# A nanobody against a halobacterial cupin domain

The surface covered by this nanobody was a stretch of strands and loops near the C-terminus of a cupin domain-containing protein from Halobacteria. It offered exposed backbone, acidic side chains and several hydrophobic ones.

The target sequence was: METIQFDALELDAVEQDDPNAHWLAGFPFSSDRPGETTMESTDYTVVYNELDPGAHIGTHRDGSDELLIVLAGTVEAVVGSETATVDAGTLTVIPADTDHTVRNIGSETARMVGLFGAAPVDSTFESEPTLSDGD

The starting nanobody was: EVQLLESGGGEVQPGGSLRLSCAASGFIIKNNDMSWYRQAPGKQREWVSHILISGMNFYAESVKGRFTISRDNAKNTLYLQMSSLRAEDTAVYYCARKPGFSSGDPDVWGQGTLVTVKP

The predicted pose of the binder on its target:
């Protein structure tokens, strides 16, 4: 049995040209980082994200369905032409190959988990996501 | 010495396929985020794809569904499988290293390999 504490993950800072498009991403199934499991996943990908107030994950789509789980905070999700406010304790299904973005509309850090039924997951972004200095 | 060496470029007909290779030396490819960029004549260099240490693959919209980034850690080599090639894919393709935990622009670039898609 392996357990992962999301707050023990080493997070990557991701940025785009839009100064409001920035987030932190953690990858529980990477064997090379502290707080991550040594278990290799061939069937699933899990991404842990943090968003500062007012920040968003820039528009993208994924090659697999995403189960998006909000652990803390309140976000606005735009999925295709649909918009919803999603708060803690909510699971949102984002269909494969559907443009989406998620923005923190609350006053506290939003914490979220994305689960995909594939490993790896191919993502297509409108603007280059750049890894920035981790802090 | 840290180096990246691209190969596999050439001429191809529209709709054709090529696989680009990028051999890395002086560092371990699996410990770094890696990228492909391209530069068409007279244009600015543009991003094509990232492969992250985590195993996530990111693609630009212009290549979605046609290009696949991958790596072979045993050979210390990055790949770009290109299919359904179009005239607008004609460019010099560069592989690049983005260090883990580091921000911003790549710190190591290859010399580039030319891909020409005939009209």
């Amino acid at each position: 049995m392996e357990t992962i504490q999301f707050d023990a993950l080493e997070l990557d800072a991701v940025e785009q040209d839009d100064p409001n498009a920035h987030w932190l991403a953690g990858f529980p199934f990477s064997s090379d980082r502290p707080g991550e499991t040594t278990m290799e996943s061939t069937d699933y990908t899990v991404v842990y994200n943090e968003l500062d107030p007012g920040a968003h994950i820039g528009t993208h789509r994924d090659g697999s369905d995403e189960l998006l789980i909000v652990l803390a905070g309140t976000v606005e999700a735009v999925v295709g032409s649909e918009t919803a406010t999603v708060d803690a304790g909510t699971l949102t299904v984002i269909p494969a190959d559907t443009d989406h973005t998620v923005r923190n509309i609350g006053s506290e850090t939003a914490r979220m988990v994305g689960l995909f039924g594939a490993a790896p997951v191919d993502s297509t972004f409108e603007s280059e996501p750049t890894l920035s200095d981790g802090d | 010495e840290v180096q990246l060496l691209e190969s596999g470029g050439g001429e191809v007909q529209p709709g054709g396929s090529l696989r680009l290779s990028c051999a890395a030396s002086g560092f371990i490819i699996k410990n770094n985020d890696m990228s492909w960029y391209r530069q068409a004549p007279g244009k600015q260099r543009e991003w094509v794809s990232h492969i992250l240490i985590s195993g996530m693959n990111f693609y630009a919209e212009s290549v979605k569904g046609r290009f696949t980034i991958s790596r072979d850690n045993a050979k210390n080599t990055l790949y770009l499988q290109m299919s359904s090639l179009r005239a607008e894919d004609t460019a010099v393709y560069y592989c690049a290293r983005k260090p883990g935990f580091s921000s911003g622009d790549p710190d190591v670039w290859g010399q580039g390999t030319l891909v020409t898609v005939k009209p």

Numbering ran sequentially along each chain, without an antibody scheme. Every structure and binding effect was computed rather than measured.

In the binder's CDR2, N57 and Y59 paired backbone to backbone with target V121, S123 and F125, while binder Y37, W47 and H50 surrounded target E128. Each trial made one substitution in the best design so far, the parent.

## Trial 1: N57L

Binder N57 hydrogen-bonded to target D122, besides pairing with the backbone on either side. The predicted effect of N57L was reduced target engagement, so the parent stayed. No reliable pose emerged, but leucine cannot make the amide's hydrogen bond, which was the likely cost.

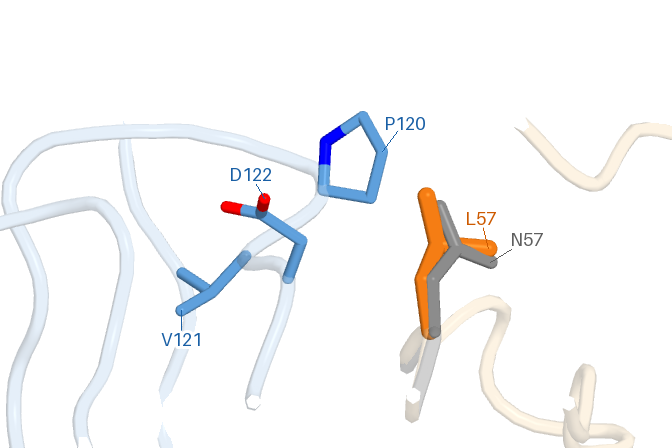
N57L is shown near target P120, V121 and D122, with the old side chain gray, the new one orange and target residues blue. These views use one predicted model apiece and draw its polar contacts as dashes; the text counts only contacts that most of the models share.

## Trial 2: S54H

Also in CDR2, binder S54 rested against target F27. As a result of S54H, predicted affinity increased, and the variant became the parent. Histidine kept that contact and hydrogen-bonded to target R33, while binder G55 gained a backbone hydrogen bond with target V121. The larger side chain may have seated the loop better.

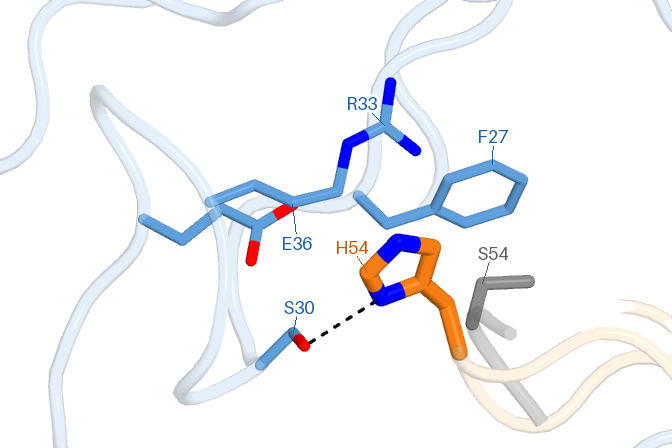
S54H is shown with target F27, S30, R33 and E36.

## Trial 3: N57L

In the new parent, binder N57 still held target V121, D122 and S123. Predicted affinity for the N57L variant went down sharply, and it was dropped. Its placement was again uncertain; histidine at 54 apparently did not make the asparagine dispensable.

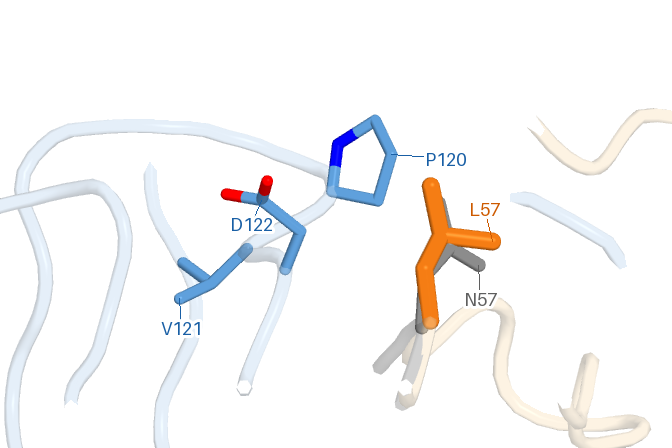
N57L is shown beside target P120, V121 and D122.

## Trial 4: L52F

Binder L52, in CDR2, lay against target L131. Once L52F was introduced, the nanobody became a far weaker binder in the prediction, so leucine stayed. There was no dependable pose to inspect, though a rigid aromatic ring may have been too bulky here.

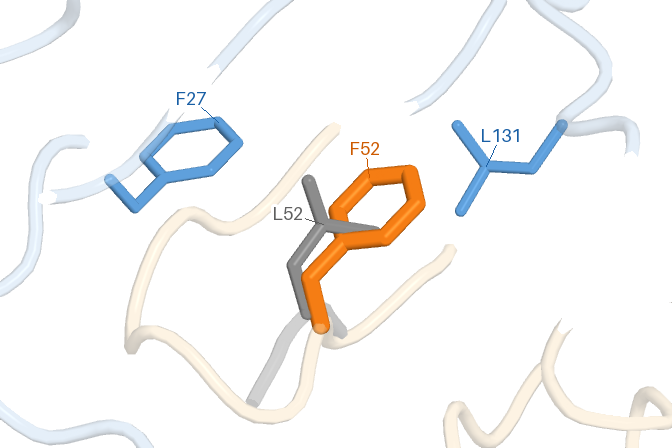
L52F is shown with target F27 and L131.

## Trial 5: H54N

Binder H54 touched target F27 and hydrogen-bonded to target R33. According to the prediction, the H54N variant bound far worse than the parent, which was retained. The complex could not be modelled with confidence. Asparagine can also form hydrogen bonds, so its smaller packing surface was a plausible cause.

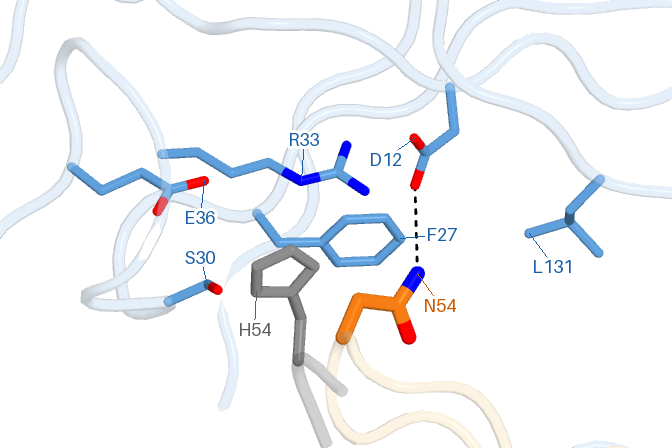
H54N is shown among target residues including F27, S30 and R33.

## Trial 6: N57T

Threonine replaced binder N57, the partner of target V121, D122 and S123. With N57T, computed binding came out far weaker, and the parent stood. No trustworthy pose resulted. Polarity alone seemed insufficient, perhaps because threonine's hydroxyl has a shorter reach than the amide.

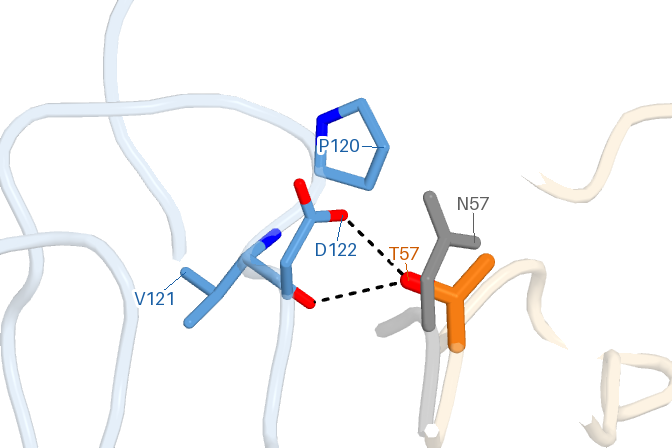
N57T is shown near target P120, V121 and D122.

## Trial 7: D33Y

Over in CDR1, binder D33 only grazed target L131. D33Y left predicted target engagement comparable to the parent's and was not kept. Tyrosine hydrogen-bonded to target D12 and R33 and leaned on target D12 and L131, while binder L52 gained contact with target F27. These added contacts did not explain the unchanged result.

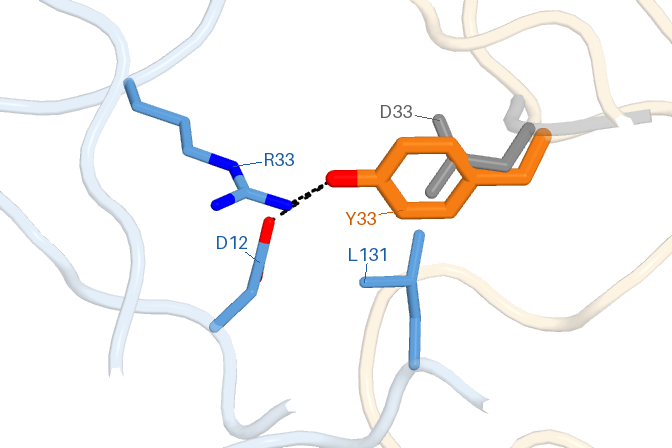
D33Y is shown with target D12, R33 and L131.

## Trial 8: G104Y

In the parent's CDR3, G104 brushed target T130, L131 and S132. After G104Y, predicted affinity held, and glycine stayed. Tyrosine reached target E15, with packing and a hydrogen bond, and binder R71 gained a salt bridge to target D32. Such polar contacts may only have repaid the cost of displacing water.

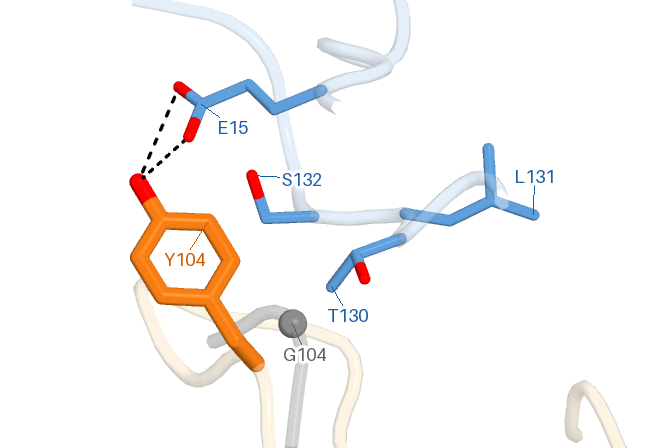
G104Y is shown with target E15, T130, L131 and S132.

## Trial 9: M56F

Back in CDR2, binder M56 sat against target V121. Predicted affinity for the M56F variant went up, and it became the parent, now carrying S54H/M56F. Phenylalanine contacted target F27, T45, V47, F116 and V121. Its broad ring probably filled this largely hydrophobic patch better than the slender, flexible methionine.

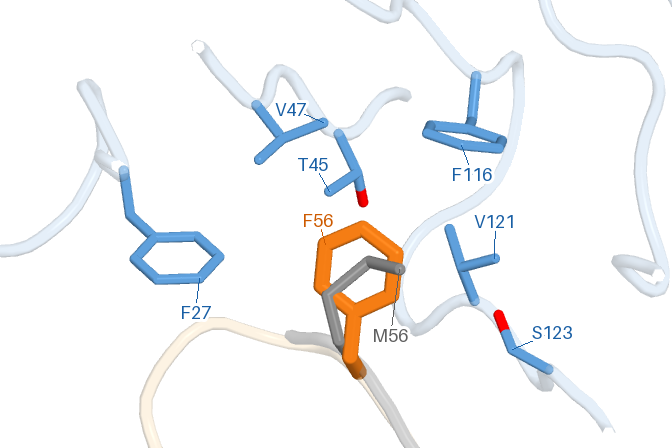
M56F is shown with target F27, T45, V47, F116, V121 and S123.

## Trial 10: F58V

Binder F58, in CDR2, lay across target S123, F125 and P129. Once F58V was introduced, the nanobody was predicted to be a much weaker binder, and phenylalanine stayed. Valine still touched target F125 and P129 but missed S123. Binder L52 lost target L131 and binder H54 lost a hydrogen bond to target S30, although binder N57 gained contact with target P120. Removing the ring may have shifted the whole loop.

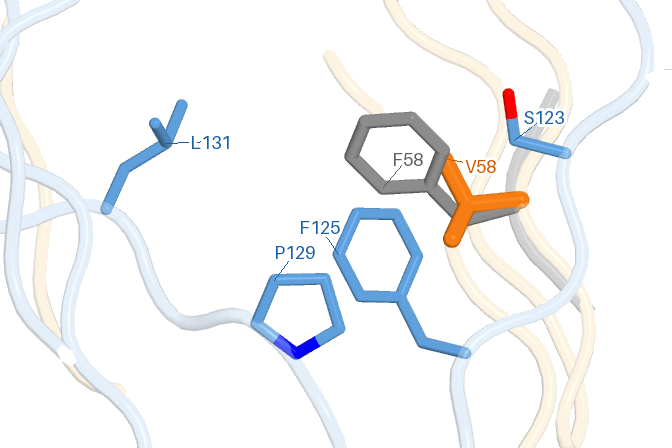
F58V is shown with target S123, F125, P129 and L131.

## Trial 11: N57V

Binder N57 retained its hydrogen bonds to target V121, D122 and S123 in this parent. According to the prediction, the N57V variant bound far worse, and it was discarded. Its contacts could not be assigned reliably, but valine has no polar side-chain group to offer target D122.

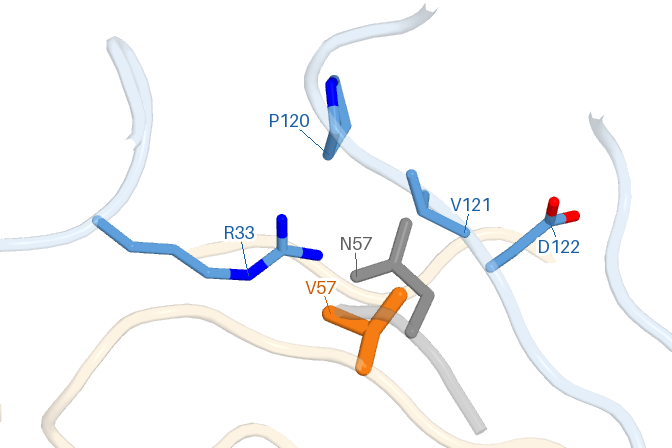
N57V is shown with target R33, P120, V121 and D122.

## Trial 12: N57T

Threonine again replaced binder N57 opposite target D122, now with binder F56 next door. With N57T, modelled binding came out far weaker than for the parent, so asparagine remained. The pose was unresolved; better packing nearby apparently could not compensate for the missing amide.

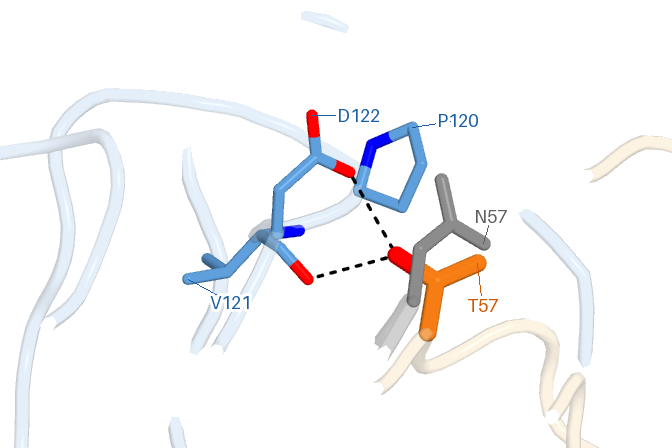
N57T is shown beside target P120, V121 and D122.

## Trial 13: S103M

Binder S103, in CDR3, made only glancing contact with target S132. S103M reduced predicted target engagement and was set aside. Methionine lay against target P129 and T130 and formed a backbone hydrogen bond with target L131, while binder H54 lost its bond to target S30. Accommodating the longer side chain may have disturbed the fit elsewhere.

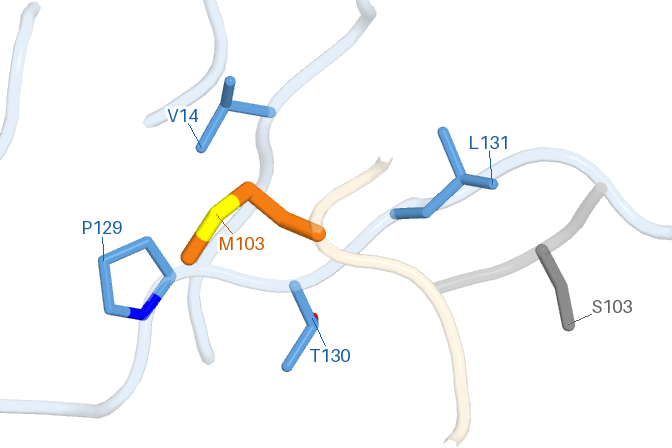
S103M is shown near target V14, P129, T130 and L131, with the parent laid onto the variant's pose.

## Trial 14: P99G

Binder P99, also in CDR3, had no consistent contact with the target. As a result of P99G, predicted affinity increased, giving a new parent with S54H/M56F/P99G. Glycine made no lasting contact either, so direct contacts did not explain the gain. Releasing proline's backbone constraint may have let the loop settle more favorably.

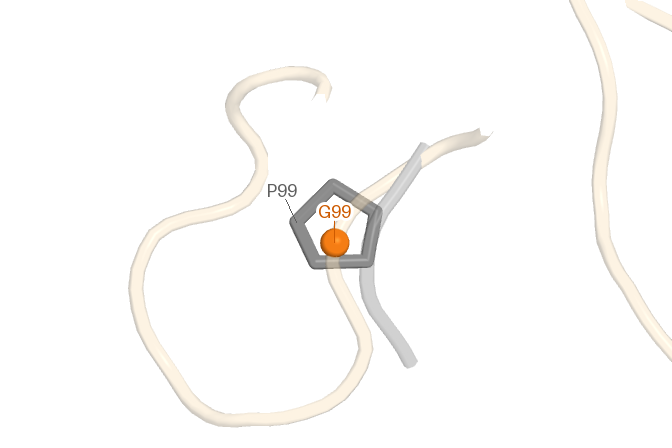
P99G is shown with no target residue close enough to be drawn.

## Trial 15: H54R

In this parent, binder H54 rested on target F27 and R33. Once H54R was introduced, predicted binding was neither tighter nor weaker, and histidine stayed. Arginine kept both contacts despite bringing a positive charge close to target R33. As with asparagine, the result suggested that packing surface mattered more than a particular hydrogen bond.

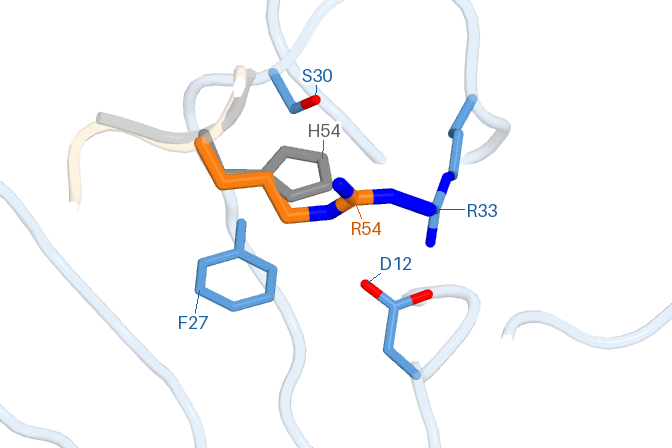
H54R is shown with target D12, F27, S30 and R33.

## Trial 16: Y59F

Binder Y59 touched target D122 and paired with the backbone of target S123 and F125. According to the prediction, the Y59F variant bound about as well as the parent, which was kept. Phenylalanine preserved all these contacts, suggesting that the hydroxyl contributed little.

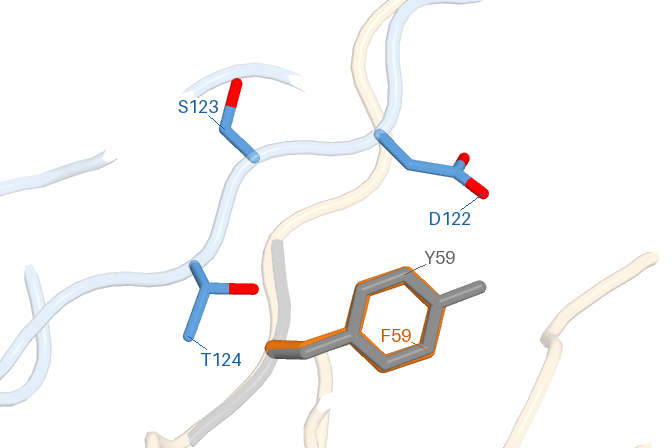
Y59F is shown with target D122, S123 and T124.

## Trial 17: F58D

Aspartate replaced binder F58, whose ring covered target S123, F125 and P129. With F58D, computed binding came out far weaker, and the parent remained. No credible pose was obtained. Like valine, aspartate lacked the ring, and its charge probably suited this mostly nonpolar surface poorly.

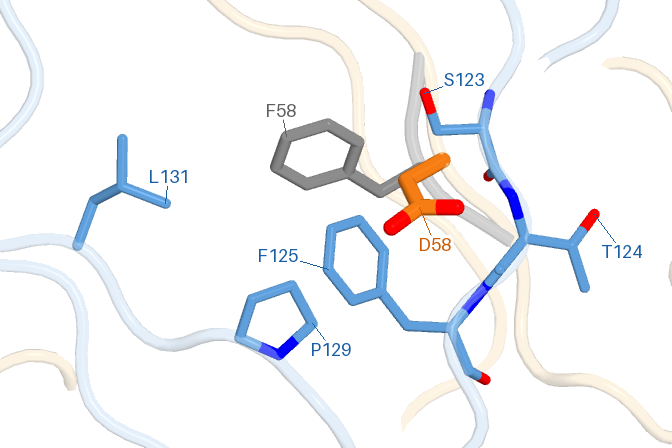
F58D is shown near target S123, T124, F125, P129 and L131, with the variant laid onto the parent's pose.

## What this target wanted from a binder

The best design overall carried S54H/M56F/P99G and was predicted to bind far better than the start, with a confidently modelled interface.

Its sequence was: EVQLLESGGGEVQPGGSLRLSCAASGFIIKNNDMSWYRQAPGKQREWVSHILIHGFNFYAESVKGRFTISRDNAKNTLYLQMSSLRAEDTAVYYCARKGGFSSGDPDVWGQGTLVTVKP

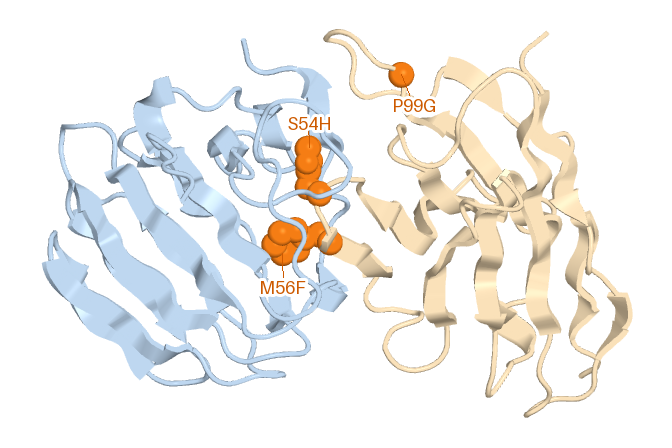
The whole final complex is shown with the target pale blue, the binder pale orange and the side chains that differ from the start as orange spheres.

The predictions favored a CDR2 whose backbone, at G55, N57 and Y59, paired with target V121, S123 and F125. They favored asparagine at binder 57, facing target D122, flanked by phenylalanines at 56 and 58 over hydrophobic patches. Binder 54 did best with histidine or arginine against target F27 and R33, binder 52 preferred leucine to phenylalanine, and binder 59 accepted tyrosine or phenylalanine. In CDR3, glycine was favored over proline at 99. Binder Y37, W47 and H50 still held target E128, though they were never varied.

The predictions argued against leucine, threonine or valine at binder 57, valine or aspartate at 58, smaller side chains at 54 and methionine at 103. Tyrosine at binder 33 or 104 added contacts without improving predicted binding, so extra contacts alone were a poor guide.